Antibody Fv variants against a Bacteroidales nucleotidyltransferase domain protein

The target was a polymerase beta nucleotidyltransferase domain-containing protein from Bacteroidales.

Target sequence: MYGLTDNELEKLCNLFRKHEEIEQAVLYGSRAKGNFKPFSDIDITLMGDRLTYNTLSSLSDEIDDLLLPYSVDLSIYGKLKNADLLEHIHRMGIPIFSRPSN

Starting Fv, with heavy and light chains each numbered sequentially: VH: EVQLVESGGGLVQPGRSLRLSCAASGFDGITPQMNWVRQAPGKGLEWVSGIREVGGIISYADSVQGRFTISRDNGKNSLYLQMNSLRAEDTALYFCAKSGFFLGGGFAIDVWGQGTMVTVSS VL: QSELTQPRSVSGSPGQSVTISCTGSSSNIGDDDFVHWYQQHPGKAPKLLISGDSNRPSGVPDRFSGSKSGNTASLTISGLQAEDEADYYCQSYDTSTYTDVFGTGTDVTVL

Here is the predicted structure of the unmutated complex.
Amino acid sequence: MYGLTDNELEKLCNLFRKHEEIEQAVLYGSRAKGNFKPFSDIDITLMGDRLTYNTLSSLSDEIDDLLLPYSVDLSIYGKLKNADLLEHIHRMGIPIFSRPSN
Amino acid sequence: EVQLVESGGGLVQPGRSLRLSCAASGFDGITPQMNWVRQAPGKGLEWVSGIREVGGIISYADSVQGRFTISRDNGKNSLYLQMNSLRAEDTALYFCAKSGFFLGGGFAIDVWGQGTMVTVSS
Amino acid sequence: QSELTQPRSVSGSPGQSVTISCTGSSSNIGDDDFVHWYQQHPGKAPKLLISGDSNRPSGVPDRFSGSKSGNTASLTISGLQAEDEADYYCQSYDTSTYTDVFGTGTDVTVL
């Protein structure tokens, strides 16, 4: 799905689940559109009030350890400023992880 | 759970102003967009205005552009709609509504208030 | 101002299937756009029924299904029940105006 195996997606979601400050992980870019090239970057923005750049740093290191054949670009949704990027995410963003409300 | 409660509706004459408020509770502080949606008696839903949390992007339906102003209070769980130069066709039940991310993509409206009635009549 | 076109009304007997169309343009219902559906009973606020073209939020019966092809989204109610009598609206985002847009609404009657 989105050019990921089910196992790869599960590995990513397990990492998101471990970081309690992550409320949602939202896929965007070519992978969300379905027009990606092989080994295209995976663009993910994270939602959550308590997210910090330390969260991103830790998560990036953990993702690197998965040795995926592509790069995962992470951002904090609440800190994004680029209007064109925000428009794209708002229109086409697909949640790939959501924390249960309980 | 998130709850939205609208207030400020009433009977006003054409050309006058009215300010609607929406108090959010059970809110975790993150939503992609807050919205005002209206429904004239016996008619369908019409999206009126939205304000996106990130970037502060504000948009309006053509029918209200230049007359209505959406805003949020800093640090508060409140949404407002300032309605100026009201017309008879603005008569409607006004809903406060919250968008969210959902499985399958896009920003659907996932929480609705019960609405506040605005009647514009001579 | 953009709006999405729906039939004014559809009807069916209990147990039948009904389908509601929602027709837009490439700026609001295209390959890269998502369509959402809302159910509204009389005197009540709308309720999210289908998100992202075809996904059912928790608590929505599986007799509700959504699809999209070309510039048209469809909501199908299989095995129609009395409580399905309500108004139904589609909604999308229009990239030419940067606004959210609702469909004209469809009144579903259970005979």
């Amino acid at each position: 799905m989105y050019g990921l195996t089910d196992n790869e997606l599960e590995k990513l979601c397990n990492l998101f689940r471990k970081h309690e400050e992550i409320e949602q992980a939202v896929l965007y870019g070519s992978r969300a559109k379905g027009n990606f090239k092989p080994f295209s970057d995976i663009d993910i923005t994270l939602m959550g009030d308590r997210l910090t750049y330390n969260t991103l740093s830790s998560l990036s290191d953990e993702i690197d350890d998965l040795l995926l054949p592509y790069s995962v670009d992470l951002s904090i949704y609440g800190k994004l400023k680029n209007a064109d990027l925000l428009e794209h995410i708002h229109r086409m963003g697909i949640p790939i992880f959501s924390r249960p409300s309980n | 759970e998130v709850q939205l409660v609208e207030s400020g509706g009433g009977l006003v004459q054409p050309g006058r102003s009215l300010r609607l408020s929406c108090a959010a509770s059970g809110f975790d502080g993150i939503t992609p967009q807050m919205n005002w949606v209206r429904q004239a008696p016996g008619k369908g839903l019409e999206w009126v205005s939205g304000i996106r949390e990130v970037g502060g992007i504000i948009s309006y339906a053509d029918s209200v552009q230049g007359r209505f102003t959406i805003s949020r209070d800093n640090g508060k769980n409140s949404l407002y709609l300032q309605m100026n130069s009201l017309r008879a066709e603005d008569t409607a039940l006004y809903f406060c509504a919250k968008s969210g991310f959902f499985l399958g993509g896009g920003f659907a409206i996932d929480v609705w208030g019960q609405g506040t009635m605005v009647t514009v009549s001579s | 101002q953009s709006e999405l076109t729906q039939p004014r009304s559809v009807s069916g007997s209990p147990g039948q299937s009904v389908t509601i169309s929602c027709t837009g343009s490439s700026s609001n219902i295209g390959d890269d756009d998502f369509v959402h559906w809302y159910q509204q009973h009389p005197g009540k606020a709308p309720k999210l029924l289908i998100s992202g073209d075809s996904n059912r939020p928790s608590g929505v019966p599986d007799r509700f299904s959504g699809s999209k092809s070309g510039n048209t989204a469809s909501l199908t109610i299989s095995g129609l029940q009395a409580e399905d009598e309500a108004d139904y609206y589609c909604q999308s985002y229009d990239t030419s105006t940067y606004t959210d847009v609702f469909g004209t609404g469809t009144d579903v009657t259970v005979l």

All structures and binding outcomes below were computed, and no measured affinities support them.

Under the first mutation, heavy F101Y in CDR-H3, predicted binding to the target was essentially unaffected. The phenylalanine had rested against target Q24, V26, M47 and P95, all in strands. Tyrosine kept the M47 contact, reached target Y77 and made a backbone hydrogen bond to Q24. Elsewhere, light Y93 shifted its packing from target R91 to H90, and heavy R52 lost its hydrogen bond to that histidine. The site appeared to accept either aromatic ring, and the starting design remained the current lead.

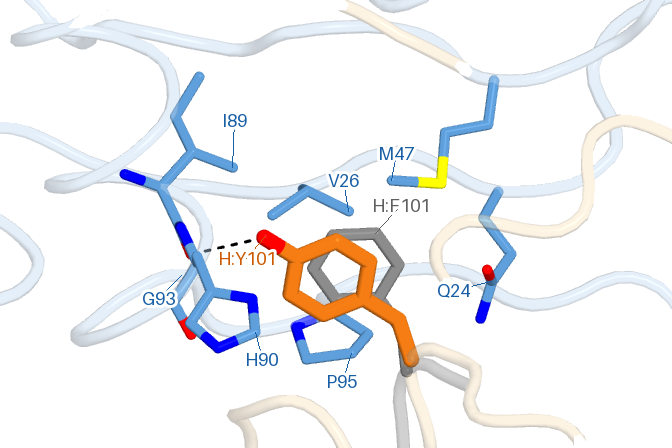
Heavy F101Y near target Q24, V26, M47 and P95, with the old side chain in gray, the new one in orange and target residues in blue. Here and below, any dashes link polar atoms that lie close in one sampled model; the description keeps to bonds found in a majority of the models.

With heavy G105H introduced in CDR-H3, the predicted affinity fell. The glycine had only grazed target G93, I94 and P95, and the variant could not be placed reliably on the target. There may have been too little room for a side chain, or the loop may have needed the flexibility of glycine.

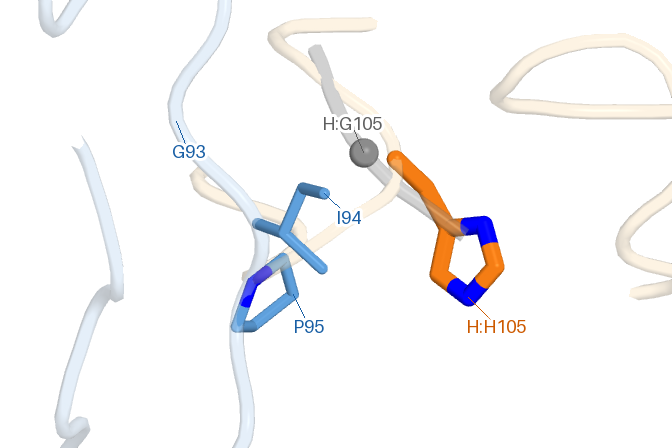
Heavy G105H laid onto the earlier design's pose, beside target G93, I94 and P95.

Following heavy F101V, the Fv was expected to bind less tightly than the current lead. No dependable model of this complex emerged, so the new contacts were unknown. A short, branched valine probably could not cover the surface that the ring had occupied across target Q24, V26, M47 and P95.

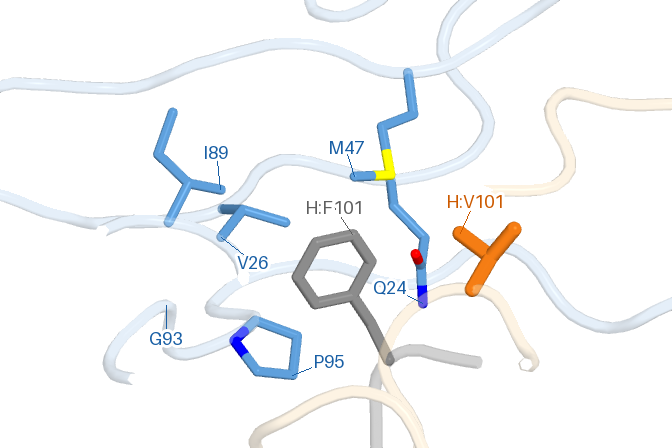
Heavy F101V with target Q24, V26, M47, I89, G93 and P95.

Predicted affinity for the heavy R52L variant, altered in CDR-H2, stayed about the same. The arginine had formed a salt bridge with target E87 and had both packed against and hydrogen-bonded to target H90. Leucine instead lay against target L86, while heavy I57 gained contact with target A83 and light D33 lost its salt bridge to target R91. New hydrophobic packing may have offset the lost polar interactions. The mutation was not kept.

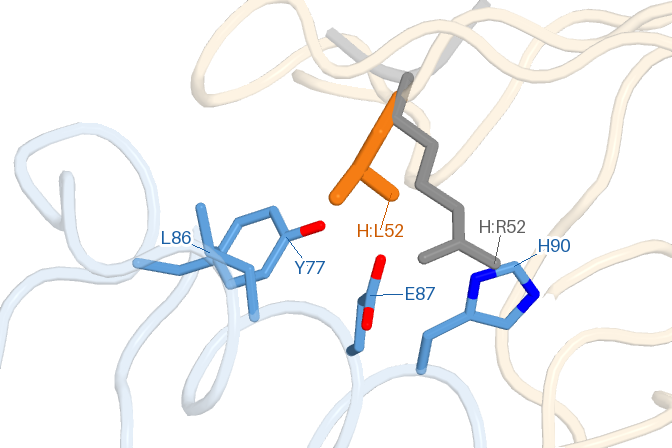
Heavy R52L with target Y77, L86, E87 and H90.

Our calculations indicated that light D100E, in CDR-L3, favored complex formation. The aspartate had made no stable contact with the target, whereas glutamate formed a hydrogen bond to target H90. The extra methylene presumably brought the same carboxylate group within reach of the histidine. Although light Y93 no longer packed against target R91, this variant became the current lead.

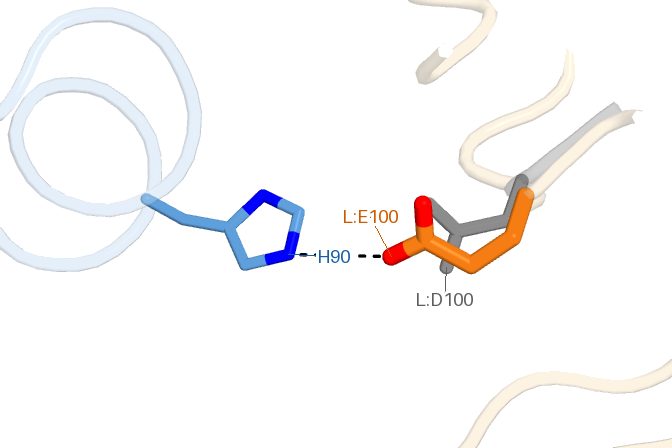
Light D100E beside target H90.

Under heavy F107H, in CDR-H3, modelled binding was far worse. The phenylalanine had leaned on target H90, and the variant's position on the target was uncertain. Histidine retains a flat ring but is smaller and more polar, which suggested that hydrophobic character mattered at this position.

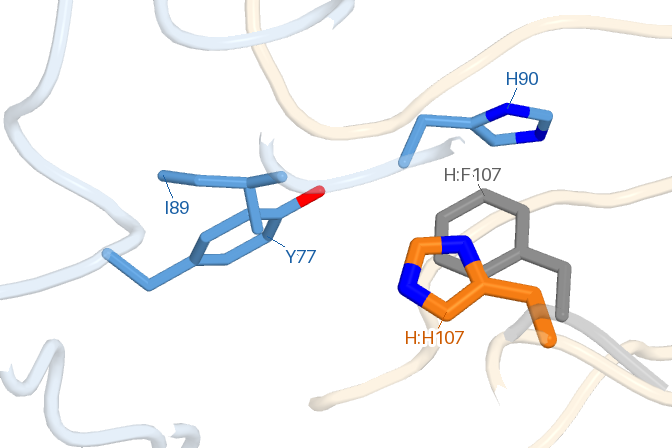
Heavy F107H superimposed on the earlier design's pose, with target Y77, I89 and H90.

With heavy F102I introduced in CDR-H3, the computed affinity rose sharply. Both side chains only brushed target P95, so direct contact did not explain the gain. The neighboring heavy L103, however, now packed against target I96 and F97. Heavy G106 also lost its backbone hydrogen bond with target G93, and heavy D28 came near the like charge of target D49. The branched isoleucine may have helped the loop settle against the hydrophobic strand residues, outweighing those costs. The mutation joined light D100E in the current lead.

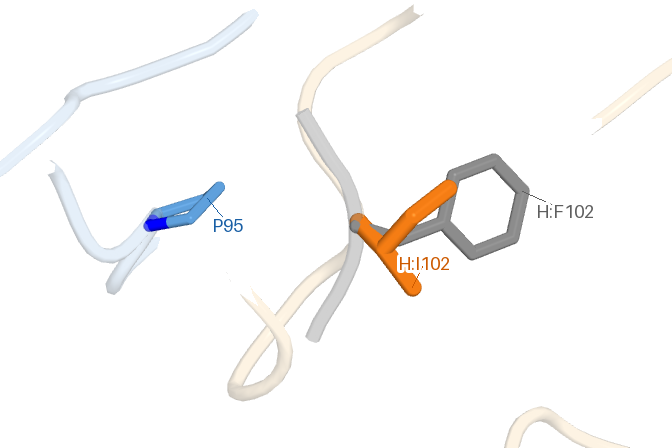
Heavy F102I beside target P95.

Following light Y98K, in CDR-L3, the Fv was predicted to bind more tightly. In the current lead the tyrosine had made only glancing contact with target E87, whereas lysine formed a salt bridge with it. A flexible, positively charged side chain seemed a better partner for this acidic helix residue. The close approach of heavy D28 to target D49 also disappeared, and the mutation was carried forward.

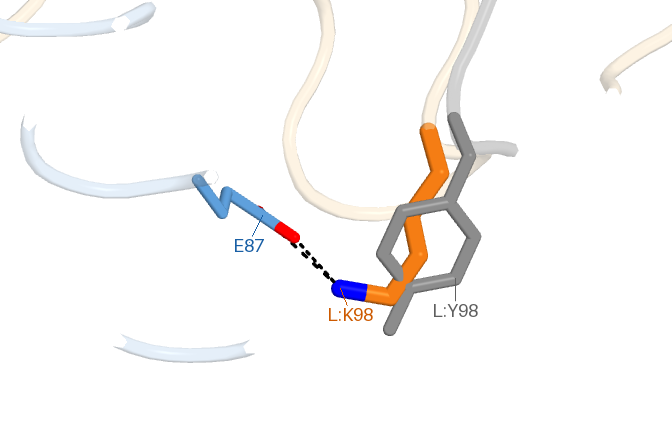
Light Y98K beside target E87.

Predicted affinity for the heavy D28T variant, altered in CDR-H1, was about that of the current lead. Aspartate and threonine both had only marginal contact with target D49. Removing the negative charge probably offered little because the two acidic groups had already moved apart in the preceding step. The aspartate was retained.

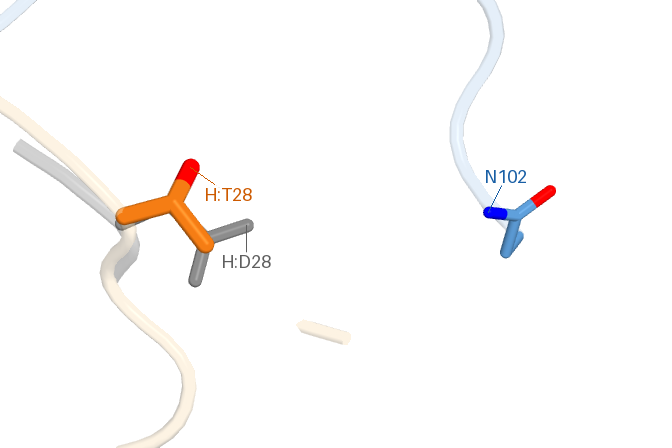
Heavy D28T with target N102.

Our calculations indicated that heavy F107L was roughly neutral toward complex formation. Leucine preserved the packing against target H90 and added a hydrogen bond between their backbones. Heavy I30 replaced heavy P32 against target Y77, and target G93 gained packing from heavy F101 and a backbone hydrogen bond from heavy G106. Heavy L103, however, withdrew from target I96 and F97. These changes apparently balanced, and the mutation was not adopted. Taken with the histidine result, this step suggested that heavy position 107 needed hydrophobicity more than a ring.

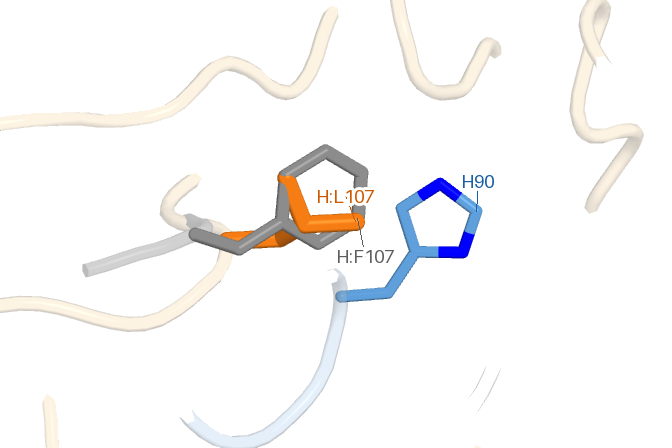
Heavy F107L beside target H90.

Under heavy P32W, in CDR-H1, predicted binding was worse. The proline had sat against target Y77, but tryptophan, despite its size, found no persistent contact with the target. The compact proline ring may have fitted the tyrosine closely while also holding the loop in shape.

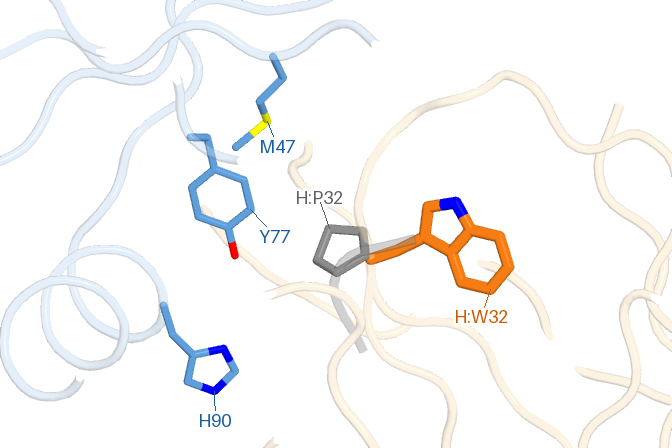
Heavy P32W with target M47, Y77 and H90.

With heavy F107P introduced, the modelled affinity fell steeply. Proline still touched target H90 and also reached R91, while heavy I30, F101 and L103 gained packing against target Y77, G93 and P95, respectively. Contact was lost between heavy P32 and target Y77, heavy F101 and target H90, and light D32 and target M92. This exchange did not readily account for so large a drop. Proline restricts the backbone and lacks an amide hydrogen, so it may have strained CDR-H3 in a way that leucine did not.

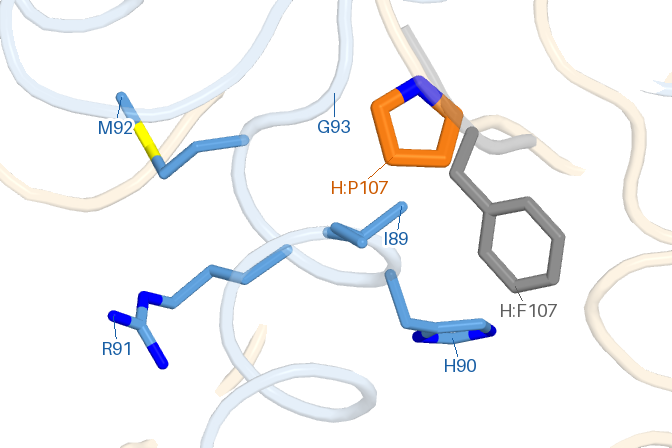
Heavy F107P with target I89, H90, R91, M92 and G93.

Following heavy G29Y, in CDR-H1, the Fv was expected to bind about as tightly as the current lead. The glycine had scarcely reached target D49, whereas tyrosine lay across target E23, Q24 and M47 and hydrogen-bonded to Q24. The contacts did not explain the lack of benefit, although giving up a flexible glycine may have carried a cost. The mutation was set aside.

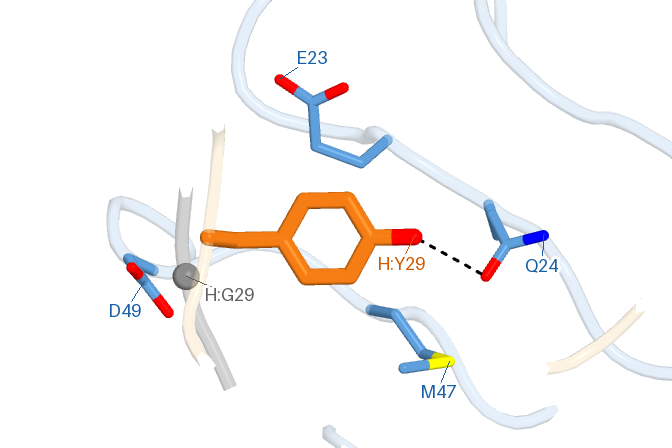
Heavy G29Y with target E23, Q24, M47 and D49.

Predicted affinity for the heavy L103H variant, altered in CDR-H3, held steady. Like leucine, histidine packed along target I96, F97 and S98, and it added a hydrogen bond to S98. That bond may have just repaid the cost of taking a more polar side chain out of water. Leucine stayed in the current lead.

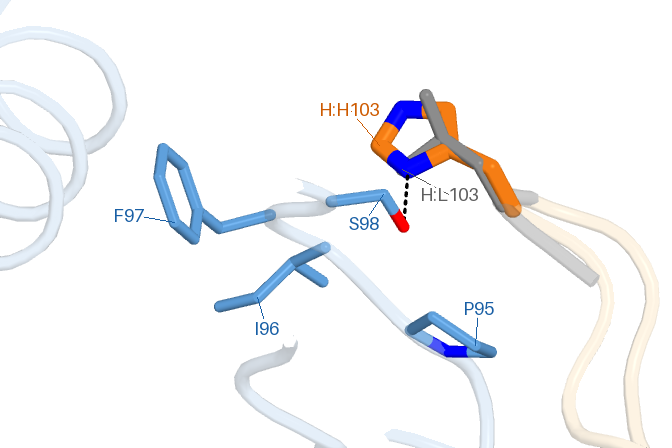
Heavy L103H with target P95, I96, F97 and S98.

Our calculations indicated that heavy P32I disfavored complex formation. As with tryptophan, the contact with target Y77 was lost and the new side chain made no stable replacement. Since both an aromatic and an aliphatic substitute fared worse, the particular shape or backbone constraint of proline seemed more important than hydrophobic bulk.

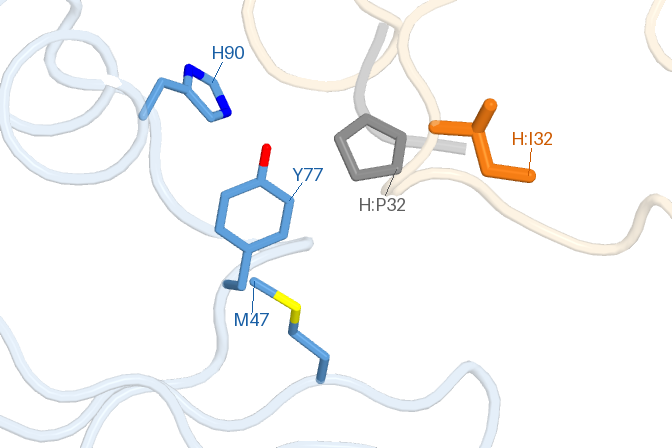
Heavy P32I with target M47, Y77 and H90.

Under heavy F101V, made this time in the updated lead, computed binding was far worse. Here the phenylalanine had been nestled among target V26, M47, Y77, I89, H90 and P95. Valine kept the backbone hydrogen bond to target Q24 but packed only against M47 and P95. Heavy L103 also left target I96 and F97, and heavy G104 lost its backbone hydrogen bond with target P95. New contacts from heavy I30 to target G48 and Y77, and from heavy G106 to target G93, did not compensate. The ring appeared both to fill the site and to position the adjoining loop.

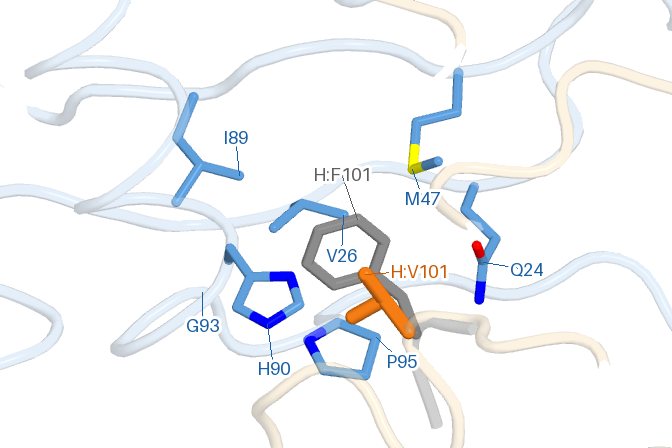
Heavy F101V with target Q24, V26, M47, I89, H90 and P95.

With heavy I58P introduced in CDR-H2, the predicted affinity declined. Neither residue had a lasting contact with the target, so the effect was presumably indirect. Proline may have disturbed the backbone that presented heavy R52 and V54 to the target.

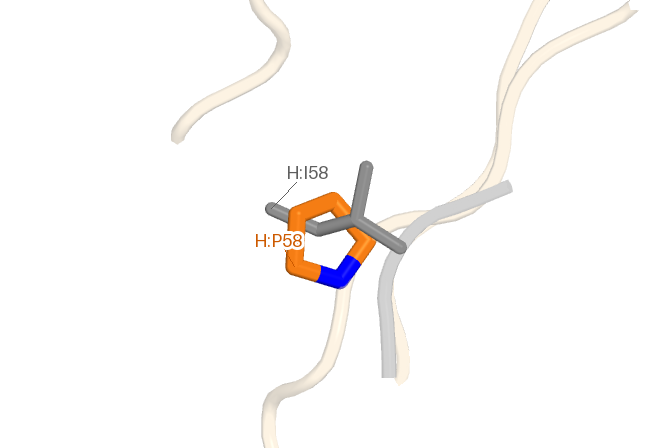
Heavy I58P, with no target residue near enough to be drawn.

Following heavy F101L, the Fv was predicted to bind much less tightly. Leucine retained the backbone hydrogen bond to target Q24 and the packing against V26, M47 and P95, and it added G93, but it did not reach Y77, I89 or H90. Heavy P32 lost contact with target Y77, heavy L103 left target I96, and heavy R52 lost its hydrogen bond to target H90. These losses apparently outweighed new interactions of light Y93 and E100 with target H90 and of heavy G106 with target G93. Together with the valine and tyrosine results, this step pointed to a need for a broad aromatic ring.

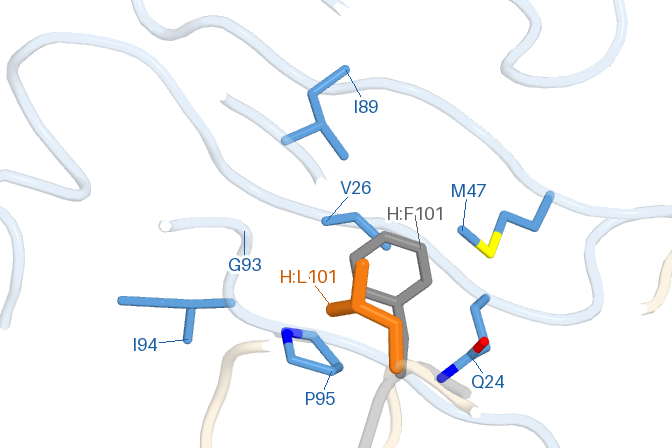
Heavy F101L with target Q24, V26, M47, I89, G93 and P95.

The best design overall carried heavy F102I, light Y98K and light D100E, and its predicted binding was far better than that of the starting Fv.

Final sequence: VH: EVQLVESGGGLVQPGRSLRLSCAASGFDGITPQMNWVRQAPGKGLEWVSGIREVGGIISYADSVQGRFTISRDNGKNSLYLQMNSLRAEDTALYFCAKSGFILGGGFAIDVWGQGTMVTVSS VL: QSELTQPRSVSGSPGQSVTISCTGSSSNIGDDDFVHWYQQHPGKAPKLLISGDSNRPSGVPDRFSGSKSGNTASLTISGLQAEDEADYYCQSYDTSTKTEVFGTGTDVTVL

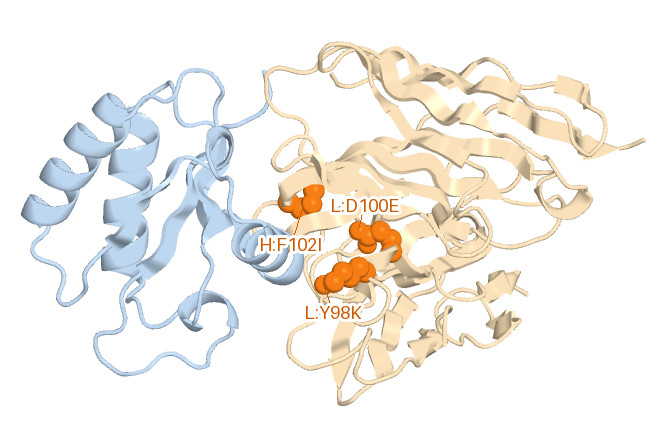
The whole final complex, with the target in pale blue, the binder in pale orange and side chains that differ from the start as orange spheres.

The final interface was modelled with confidence, and it spanned a largely hydrophobic strand surface and a more polar helical one. On the strand side, the predictions favored an aromatic residue at heavy 101, bridging from target V26, M47 and P95 to Y77, I89 and H90. They preferred isoleucine to phenylalanine at heavy 102, probably for loop shape, and accepted leucine or histidine at heavy 103 along target I96 to S98. The backbone of heavy G104 bonded to target P95. Target Y77 was best served by proline at heavy 32 and was also contacted by heavy V54, which was not varied.

On the helical side, the predictions favored phenylalanine or leucine at heavy 107 against target H90, and lysine at light 98 opposite target E87. Glutamate was preferred to aspartate at light 100, although its hydrogen bond did not persist in the final model. Heavy R52 engaged target H90, but leucine had been tolerated there in the starting design. Light D32, D33, F34, Y93 and T95 covered target E87, R91, M92 and I94 and went untested. The predictions argued against valine or leucine at heavy 101, histidine at heavy 105 or 107, proline at heavy 58 or 107, and bulkier replacements for heavy P32. Added contacts alone, as with tyrosine at heavy 29, did not ensure tighter predicted binding.